User: Which surface does this minibinder cover on bacterial small ribosomal subunit protein bS20?

Target: MAHHKSAIKRIRTSEAARLRNRNNRSRMKTALKKWRDLIEEGKLEEAKLAFPKLMSHIMSLPAKGTLKKQTASRKISRLAVELQKAFASAQSQPTA

Starting binder: SREKKERAKRIFRRLYREFRRYMGNKSPEEVESFEEAFDVIERLLEEADDDDDDDDDDDEDVEWGLRTFVRFFRLFADDEIVDEILKRVLQ

Modelled complex:
Amino acid sequence: MAHHKSAIKRIRTSEAARLRNRNNRSRMKTALKKWRDLIEEGKLEEAKLAFPKLMSHIMSLPAKGTLKKQTASRKISRLAVELQKAFASAQSQPTA
Amino acid sequence: SREKKERAKRIFRRLYREFRRYMGNKSPEEVESFEEAFDVIERLLEEADDDDDDDDDDDEDVEWGLRTFVRFFRLFADDEIVDEILKRVLQ
């Protein structure tokens, strides 16, 4: 009977971890969409100021086992390029 | 590999000091954003050290971290200012 309690506790702990990882991925996707919406709406200064929080979100996922470290690094790098291109496009197309 | 990572951390901290001087006349929100970016990328560099995984991939992560930090700072400063700072730090 005592070893059955141990097995049950281990199963519940594994399911809790799986649910946390699913929630973390969903929260990341929502944050990414909100950030990209800022760029699409032309709110580039807001996107610039919010970018470190987005990076922090992505960087927290490898420690939780949600993403691999290299996957997080590549995603951050690509998003930084996306932001830089958006600023460059705004500067080269002034309102006239 | 460990010596390359420590050199990269020294370069990263020196870049931070030079960039931070330029941020002195920026708004509080811009300074906070810049400081948060430094903190996030500093964690990236520390995690490249502390993993017991294969070390070969860690050099790429360090280089991408430095490049990302510089790319982000170019949104605050003219490219000429950034390039001058890079020349001083990387000589």
């Amino acid at each position: 009977m005592a070893h059955h309690k141990s097995a049950i506790k281990r199963i519940r702990t594994s399911e809790a971890a799986r649910l946390r990882n699913r929630n973390n991925r969903s929260r990341m996707k929502t944050a990414l969409k909100k950030w990209r919406d800022l760029i699409e709406e032309g709110k580039l200064e807001e996107a610039k100021l919010a970018f470190p929080k987005l990076m922090s979100h992505i960087m927290s996922l490898p420690a939780k086992g949600t993403l691999k470290k290299q996957t997080a690094s590549r995603k951050i790098s690509r998003l930084a390029v996306e932001l830089q291109k958006a600023f460059a496009s705004a500067q080269s197309q002034p309102t006239a | 590999s460990r010596e390359k990572k420590e050199r990269a951390k020294r370069i990263f901290r020196r870049l931070y000091r030079e960039f931070r001087r330029y941020m002195g006349n920026k708004s509080p929100e811009e300074v906070e954003s810049f400081e948060e970016a430094f903190d996030v990328i500093e964690r990236l560099l520390e995690e490249a050290d502390d993993d017991d995984d294969d070390d070969d991939d860690d050099d790429e992560d360090v280089e991408w971290g430095l490049r990302t930090f510089v790319r982000f700072f170019r949104l605050f400063a003219d490219d000429e200012i950034v390039d001058e700072i890079l020349k001083r730090v990387l000589q």

Advisor: Its second and third helices cover a helical surface where nonpolar target residues, including F51, P52, M59 and L83, lie among lysines and other polar side chains. All structures and outcomes here are computed, with nothing measured in a lab.

User: What does L75Y do in the binder's third helix?

Advisor: Computed binding goes down sharply. Leucine nestles against target K48, L83 and F87, whereas the tyrosine candidate cannot be placed reliably. The larger ring may not fit, and the starting binder remains the working design.

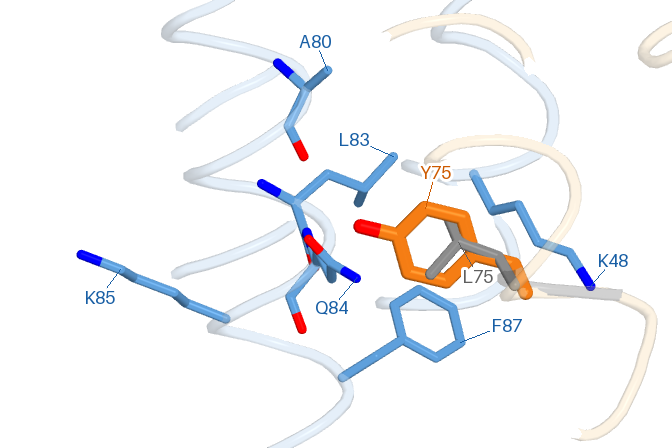
L75Y overlaid on the earlier pose, with the old side chain gray, the new orange, and target K48, A80, L83, Q84, K85 and F87 blue. Throughout, dashed lines are the polar contacts of just the one model drawn; the text counts only contacts that most of the models share.

User: And F72Y, a turn away?

Advisor: This candidate ranks higher and becomes the working design. The ring keeps its contacts with target K48, F51 and P52, reaches L83, and adds a hydrogen bond to the K48 backbone, which plausibly anchors it. Binder I41 and W64 also gain packing against target M55 and R74, respectively.

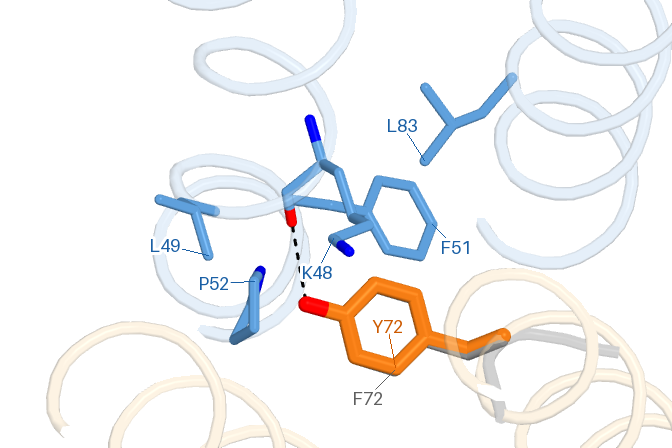
F72Y beside target K48, F51, P52 and L83.

User: How does L75Q fare?

Advisor: It brings a large predicted loss. Glutamine retains leucine's neighbors, meets target Q84 and makes a backbone hydrogen bond to K48. Its polar amide probably suits the nonpolar L83 and F87 poorly.

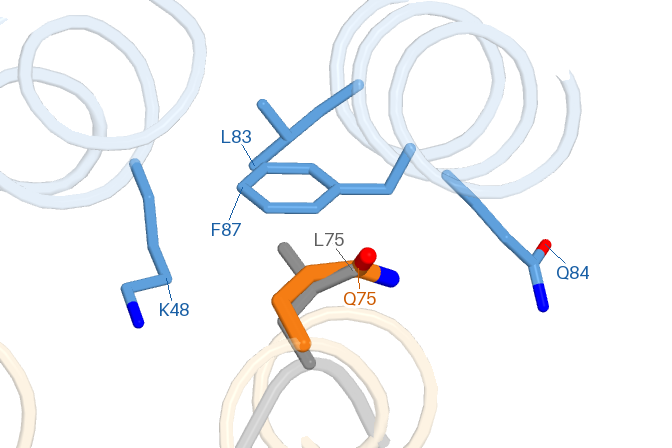
L75Q with target K48, L83, Q84 and F87.

User: What about G65L, earlier in that helix?

Advisor: It is predicted to be neutral. Glycine has no lasting target contact, and leucine reaches target S73 without evident benefit, so it is not adopted.

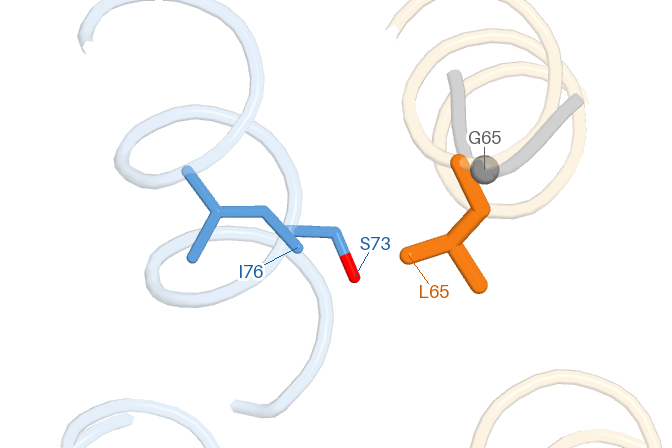
G65L near target S73 and I76.

User: Suppose the second helix takes E29D and E47P?

Advisor: The ranking hardly moves. Either acid at binder position 29 only grazes target L49. Proline gives up a backbone hydrogen bond to target K69, but binder L44 and E46 form their own, perhaps compensating.

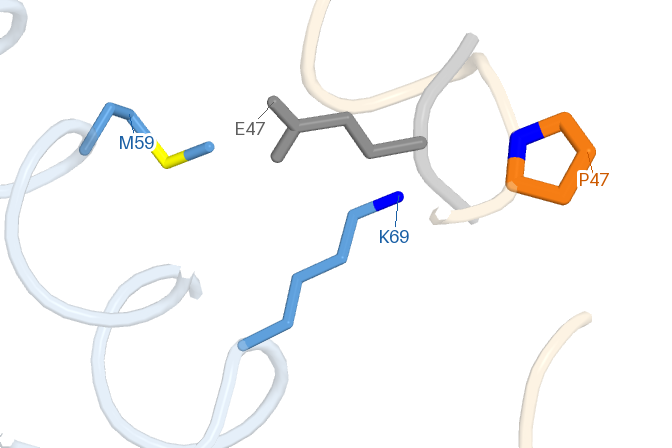
E47P with target M59 and K69.

User: What comes of R71Y with R74N in the third helix?

Advisor: Computed binding holds about level. Tyrosine preserves arginine's packing against target A80 and V81 but loses the hydrogen bond to Q84. Binder position 74, previously just brushing Q84, now supplies one, so the changes may offset each other.

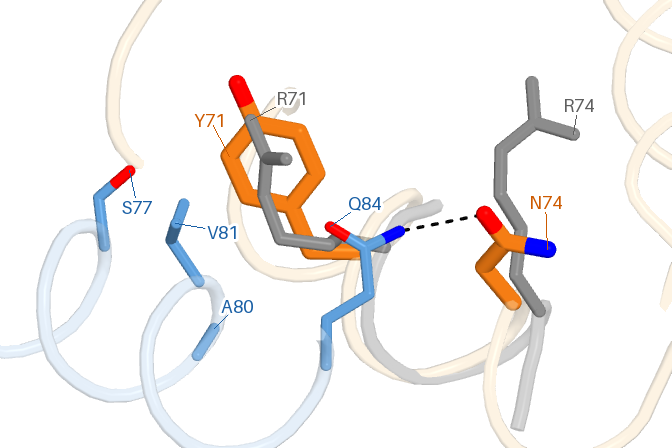
R71Y and R74N beside target S77, A80, V81 and Q84.

User: And E29Q alone?

Advisor: The prediction is neutral. Glutamine, like glutamate, only skims target L49, suggesting that charge matters little at this edge.

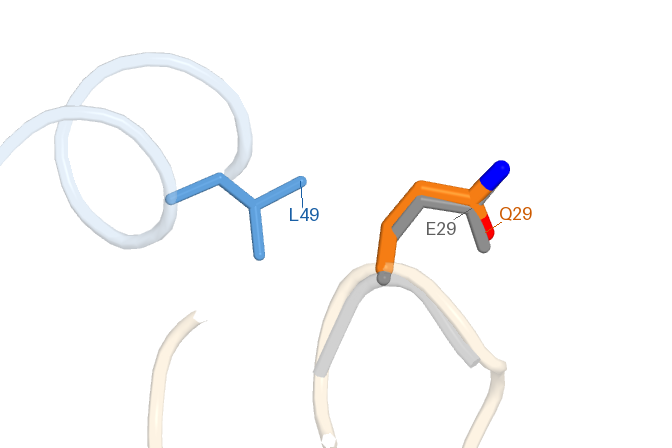
E29Q near target L49.

User: What if E36L in the second helix accompanies D57Q in the third?

Advisor: This candidate ranks about the same. Leucine stays against target P52 and trades a salt bridge with K53 for packing, while glutamine sits more closely against target Q70 than aspartate does. Neither mutation is kept.

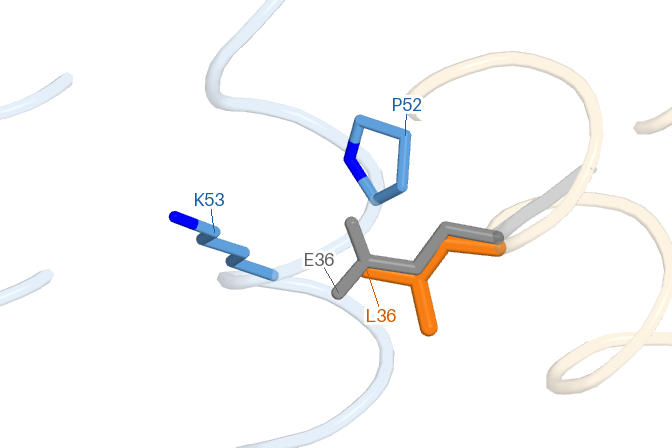
E36L with target P52 and K53.

User: Does shortening a second-helix acid with E47D matter?

Advisor: There is no clear predicted change. Both residues hydrogen-bond to target K69 through the backbone, which need not depend on side-chain length.

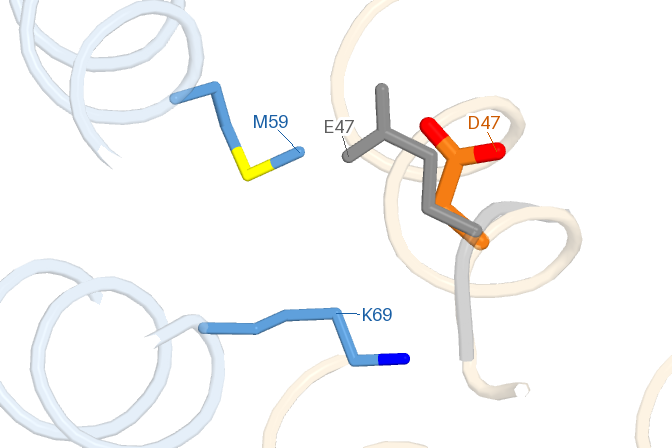
E47D beside target M59 and K69.

User: How about I41K in the same helix?

Advisor: It is predicted to be deleterious. Isoleucine rests against target M55, whereas lysine makes only glancing contact with M55 and I76. A charge is probably unwelcome among these nonpolar side chains.

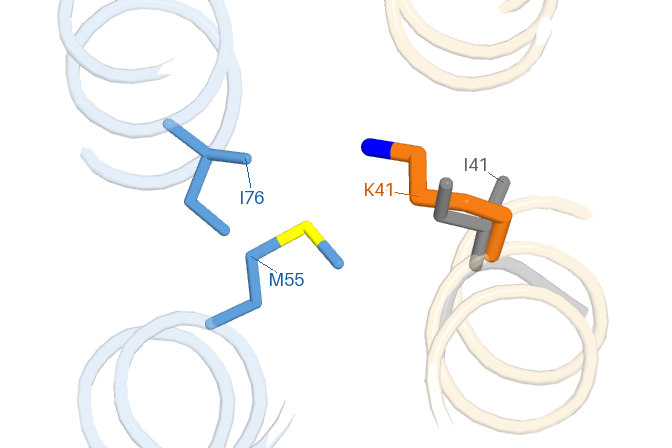
I41K with target M55 and I76.

User: And A37Y, one turn back?

Advisor: That candidate ranks far lower. Alanine sits against target P52, and tyrosine additionally reaches F51 and M55, but binder W64 loses its contact with target R74. The bulky ring may wedge apart surfaces that alanine lets meet.

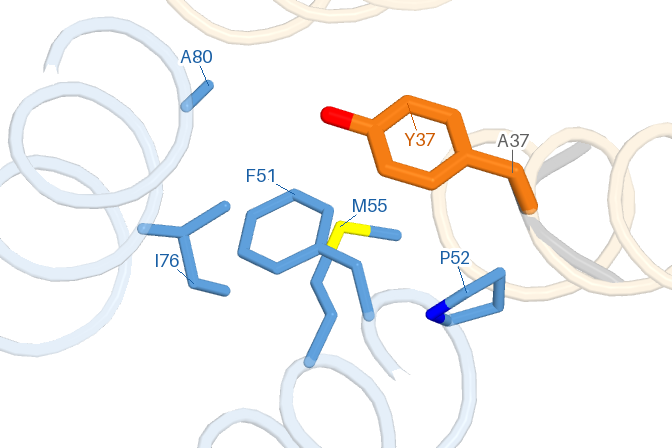
A37Y among target F51, P52, M55, I76 and A80.

User: What does D52F do in the binder's loop?

Advisor: Computed binding is essentially unchanged. Neither residue holds a consistent target contact, so the ring seems to have nothing to settle against. The working design still carries only F72Y.

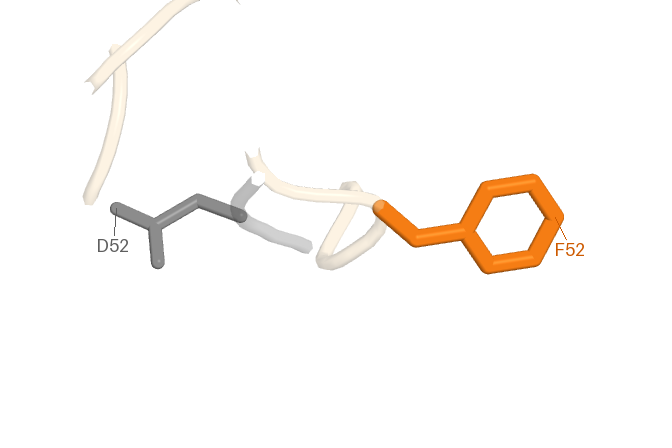
D52F with the old binder overlaid on the new pose and no target residue close enough to draw.

User: What happens with D61S in the third helix?

Advisor: Computed binding goes up, and the mutation joins the working design. Aspartate lies against target Q70, while serine hydrogen-bonds to S73. A small, uncharged hydroxyl may fit this polar patch better, even though binder I41 loses its packing against target M55.

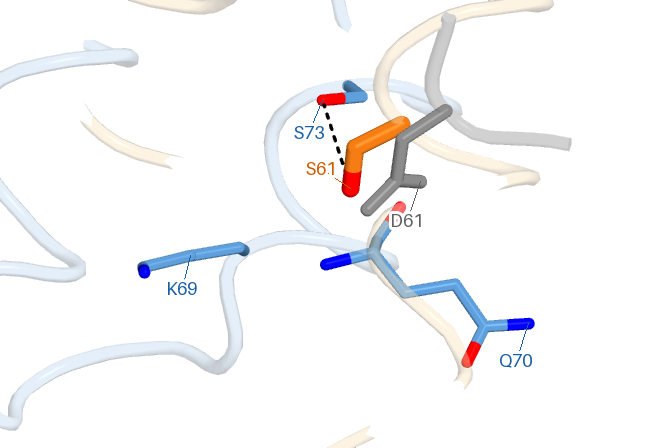
D61S beside target K69, Q70 and S73.

User: What about pairing E36L with L75P?

Advisor: The predicted loss is large. Binder L36 again replaces the salt bridge to target K53 with packing. Proline keeps only target F87 of L75's three partners, and hydrogen bonds from binder Y72 to target K48 and binder E47 to target K69 disappear. Proline tends to disrupt helices and is the likelier cause, although it is not tried alone.

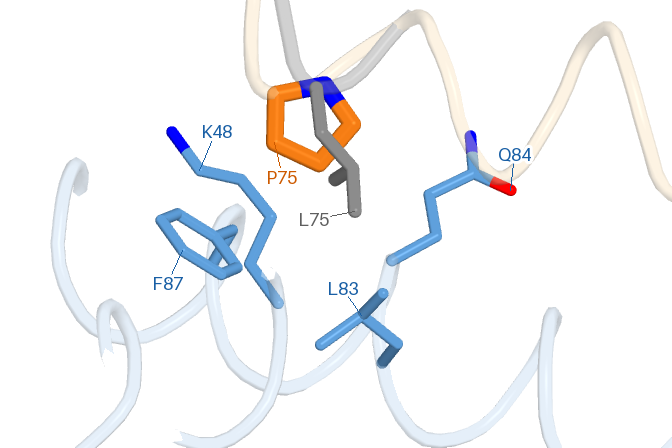
L75P with target K48, L83, Q84 and F87.

User: And E47A together with R71N?

Advisor: The pair comes out neutral. Alanine keeps the backbone hydrogen bond to target K69, while asparagine largely withdraws from arginine's partners, target A80, V81 and Q84. New contacts from binder T68, R74 and L75 may make up the difference.

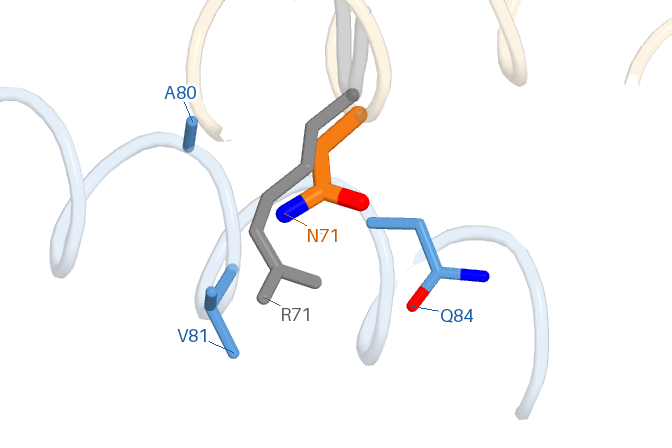
R71N near target A80, V81 and Q84.

User: Back in the loop, how does D52E do?

Advisor: It ranks level with the working design and is set aside. Binder D52 by now forms a salt bridge with target K69, which glutamate does not maintain, so that pairing apparently contributes little.

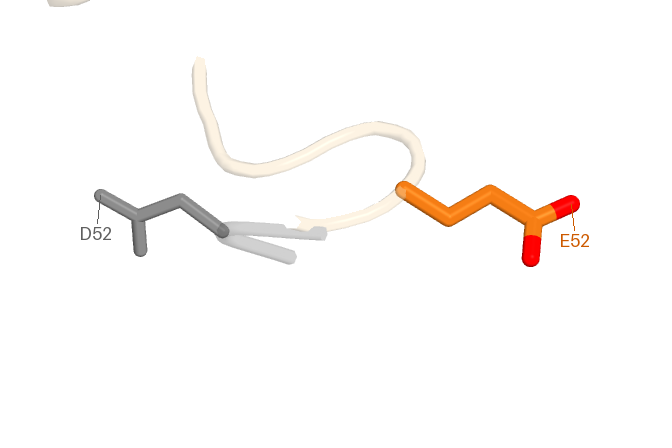
D52E with the old binder superposed on the new pose and no target residue within drawing range.

User: What does L44G in the second helix do alongside G65L in the third?

Advisor: Together they give a predicted gain, and both are kept. Binder L44 lies against target M59 and S73, whereas glycine scarcely reaches M59. L65 takes over both contacts from a previously unengaged position, and binder T68 gains a hydrogen bond to the target S77 backbone.

Since G65L is neutral with L44 present, removing one leucine may make room for the other. That remains an inference, because L44G is never tried alone and the earlier G65L candidate also lacks D61S.

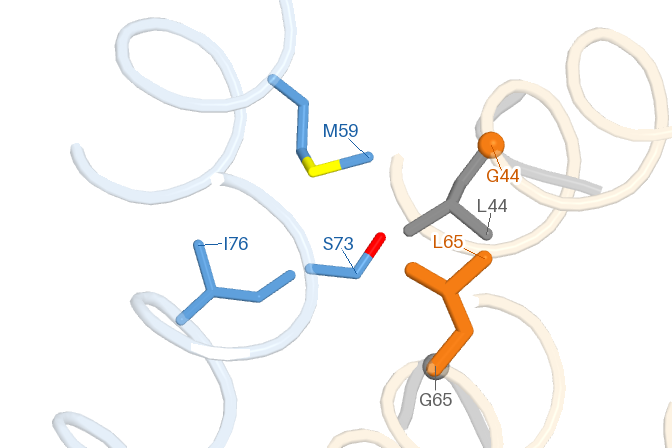
L44G and G65L with target M59, S73 and I76.

User: Which design ranks highest overall?

Advisor: The one carrying L44G, D61S, G65L and F72Y, whose computed binding is far above that of the start: SREKKERAKRIFRRLYREFRRYMGNKSPEEVESFEEAFDVIERGLEEADDDDDDDDDDDESVEWLLRTFVRYFRLFADDEIVDEILKRVLQ

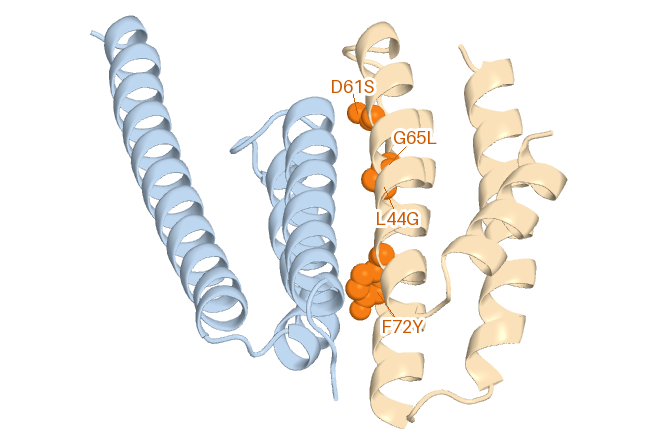
The final complex, with the target pale blue, the binder pale orange and side chains differing from the start as orange spheres.

User: So what does this target want from a binder?

Advisor: The predictions favor two helices with closely fitted nonpolar contacts, supported by hydrogen bonds. Around target K48, F51, P52, L83 and F87, they prefer tyrosine at binder position 72, which both packs and hydrogen-bonds, and leucine at 75. On the second helix, they favor small A37 against target P52 and nonpolar I41 over lysine.

Near target M59 and S73, leucine at binder position 65 with glycine at 44 ranks above the reverse arrangement. Binder position 61 favors a small, polar serine, which in the final model hydrogen-bonds to the target Q70 backbone. Binder V40, W64, T68 and F76 also line the interface, but no mutation probes them.

The predictions argue against bulk at binder position 37, positive charge at 41, and tyrosine, glutamine or probably proline at 75. The mutations tried at binder positions 29, 47, 52, 57, 71 and 74, several only in pairs, leave computed binding about where it is.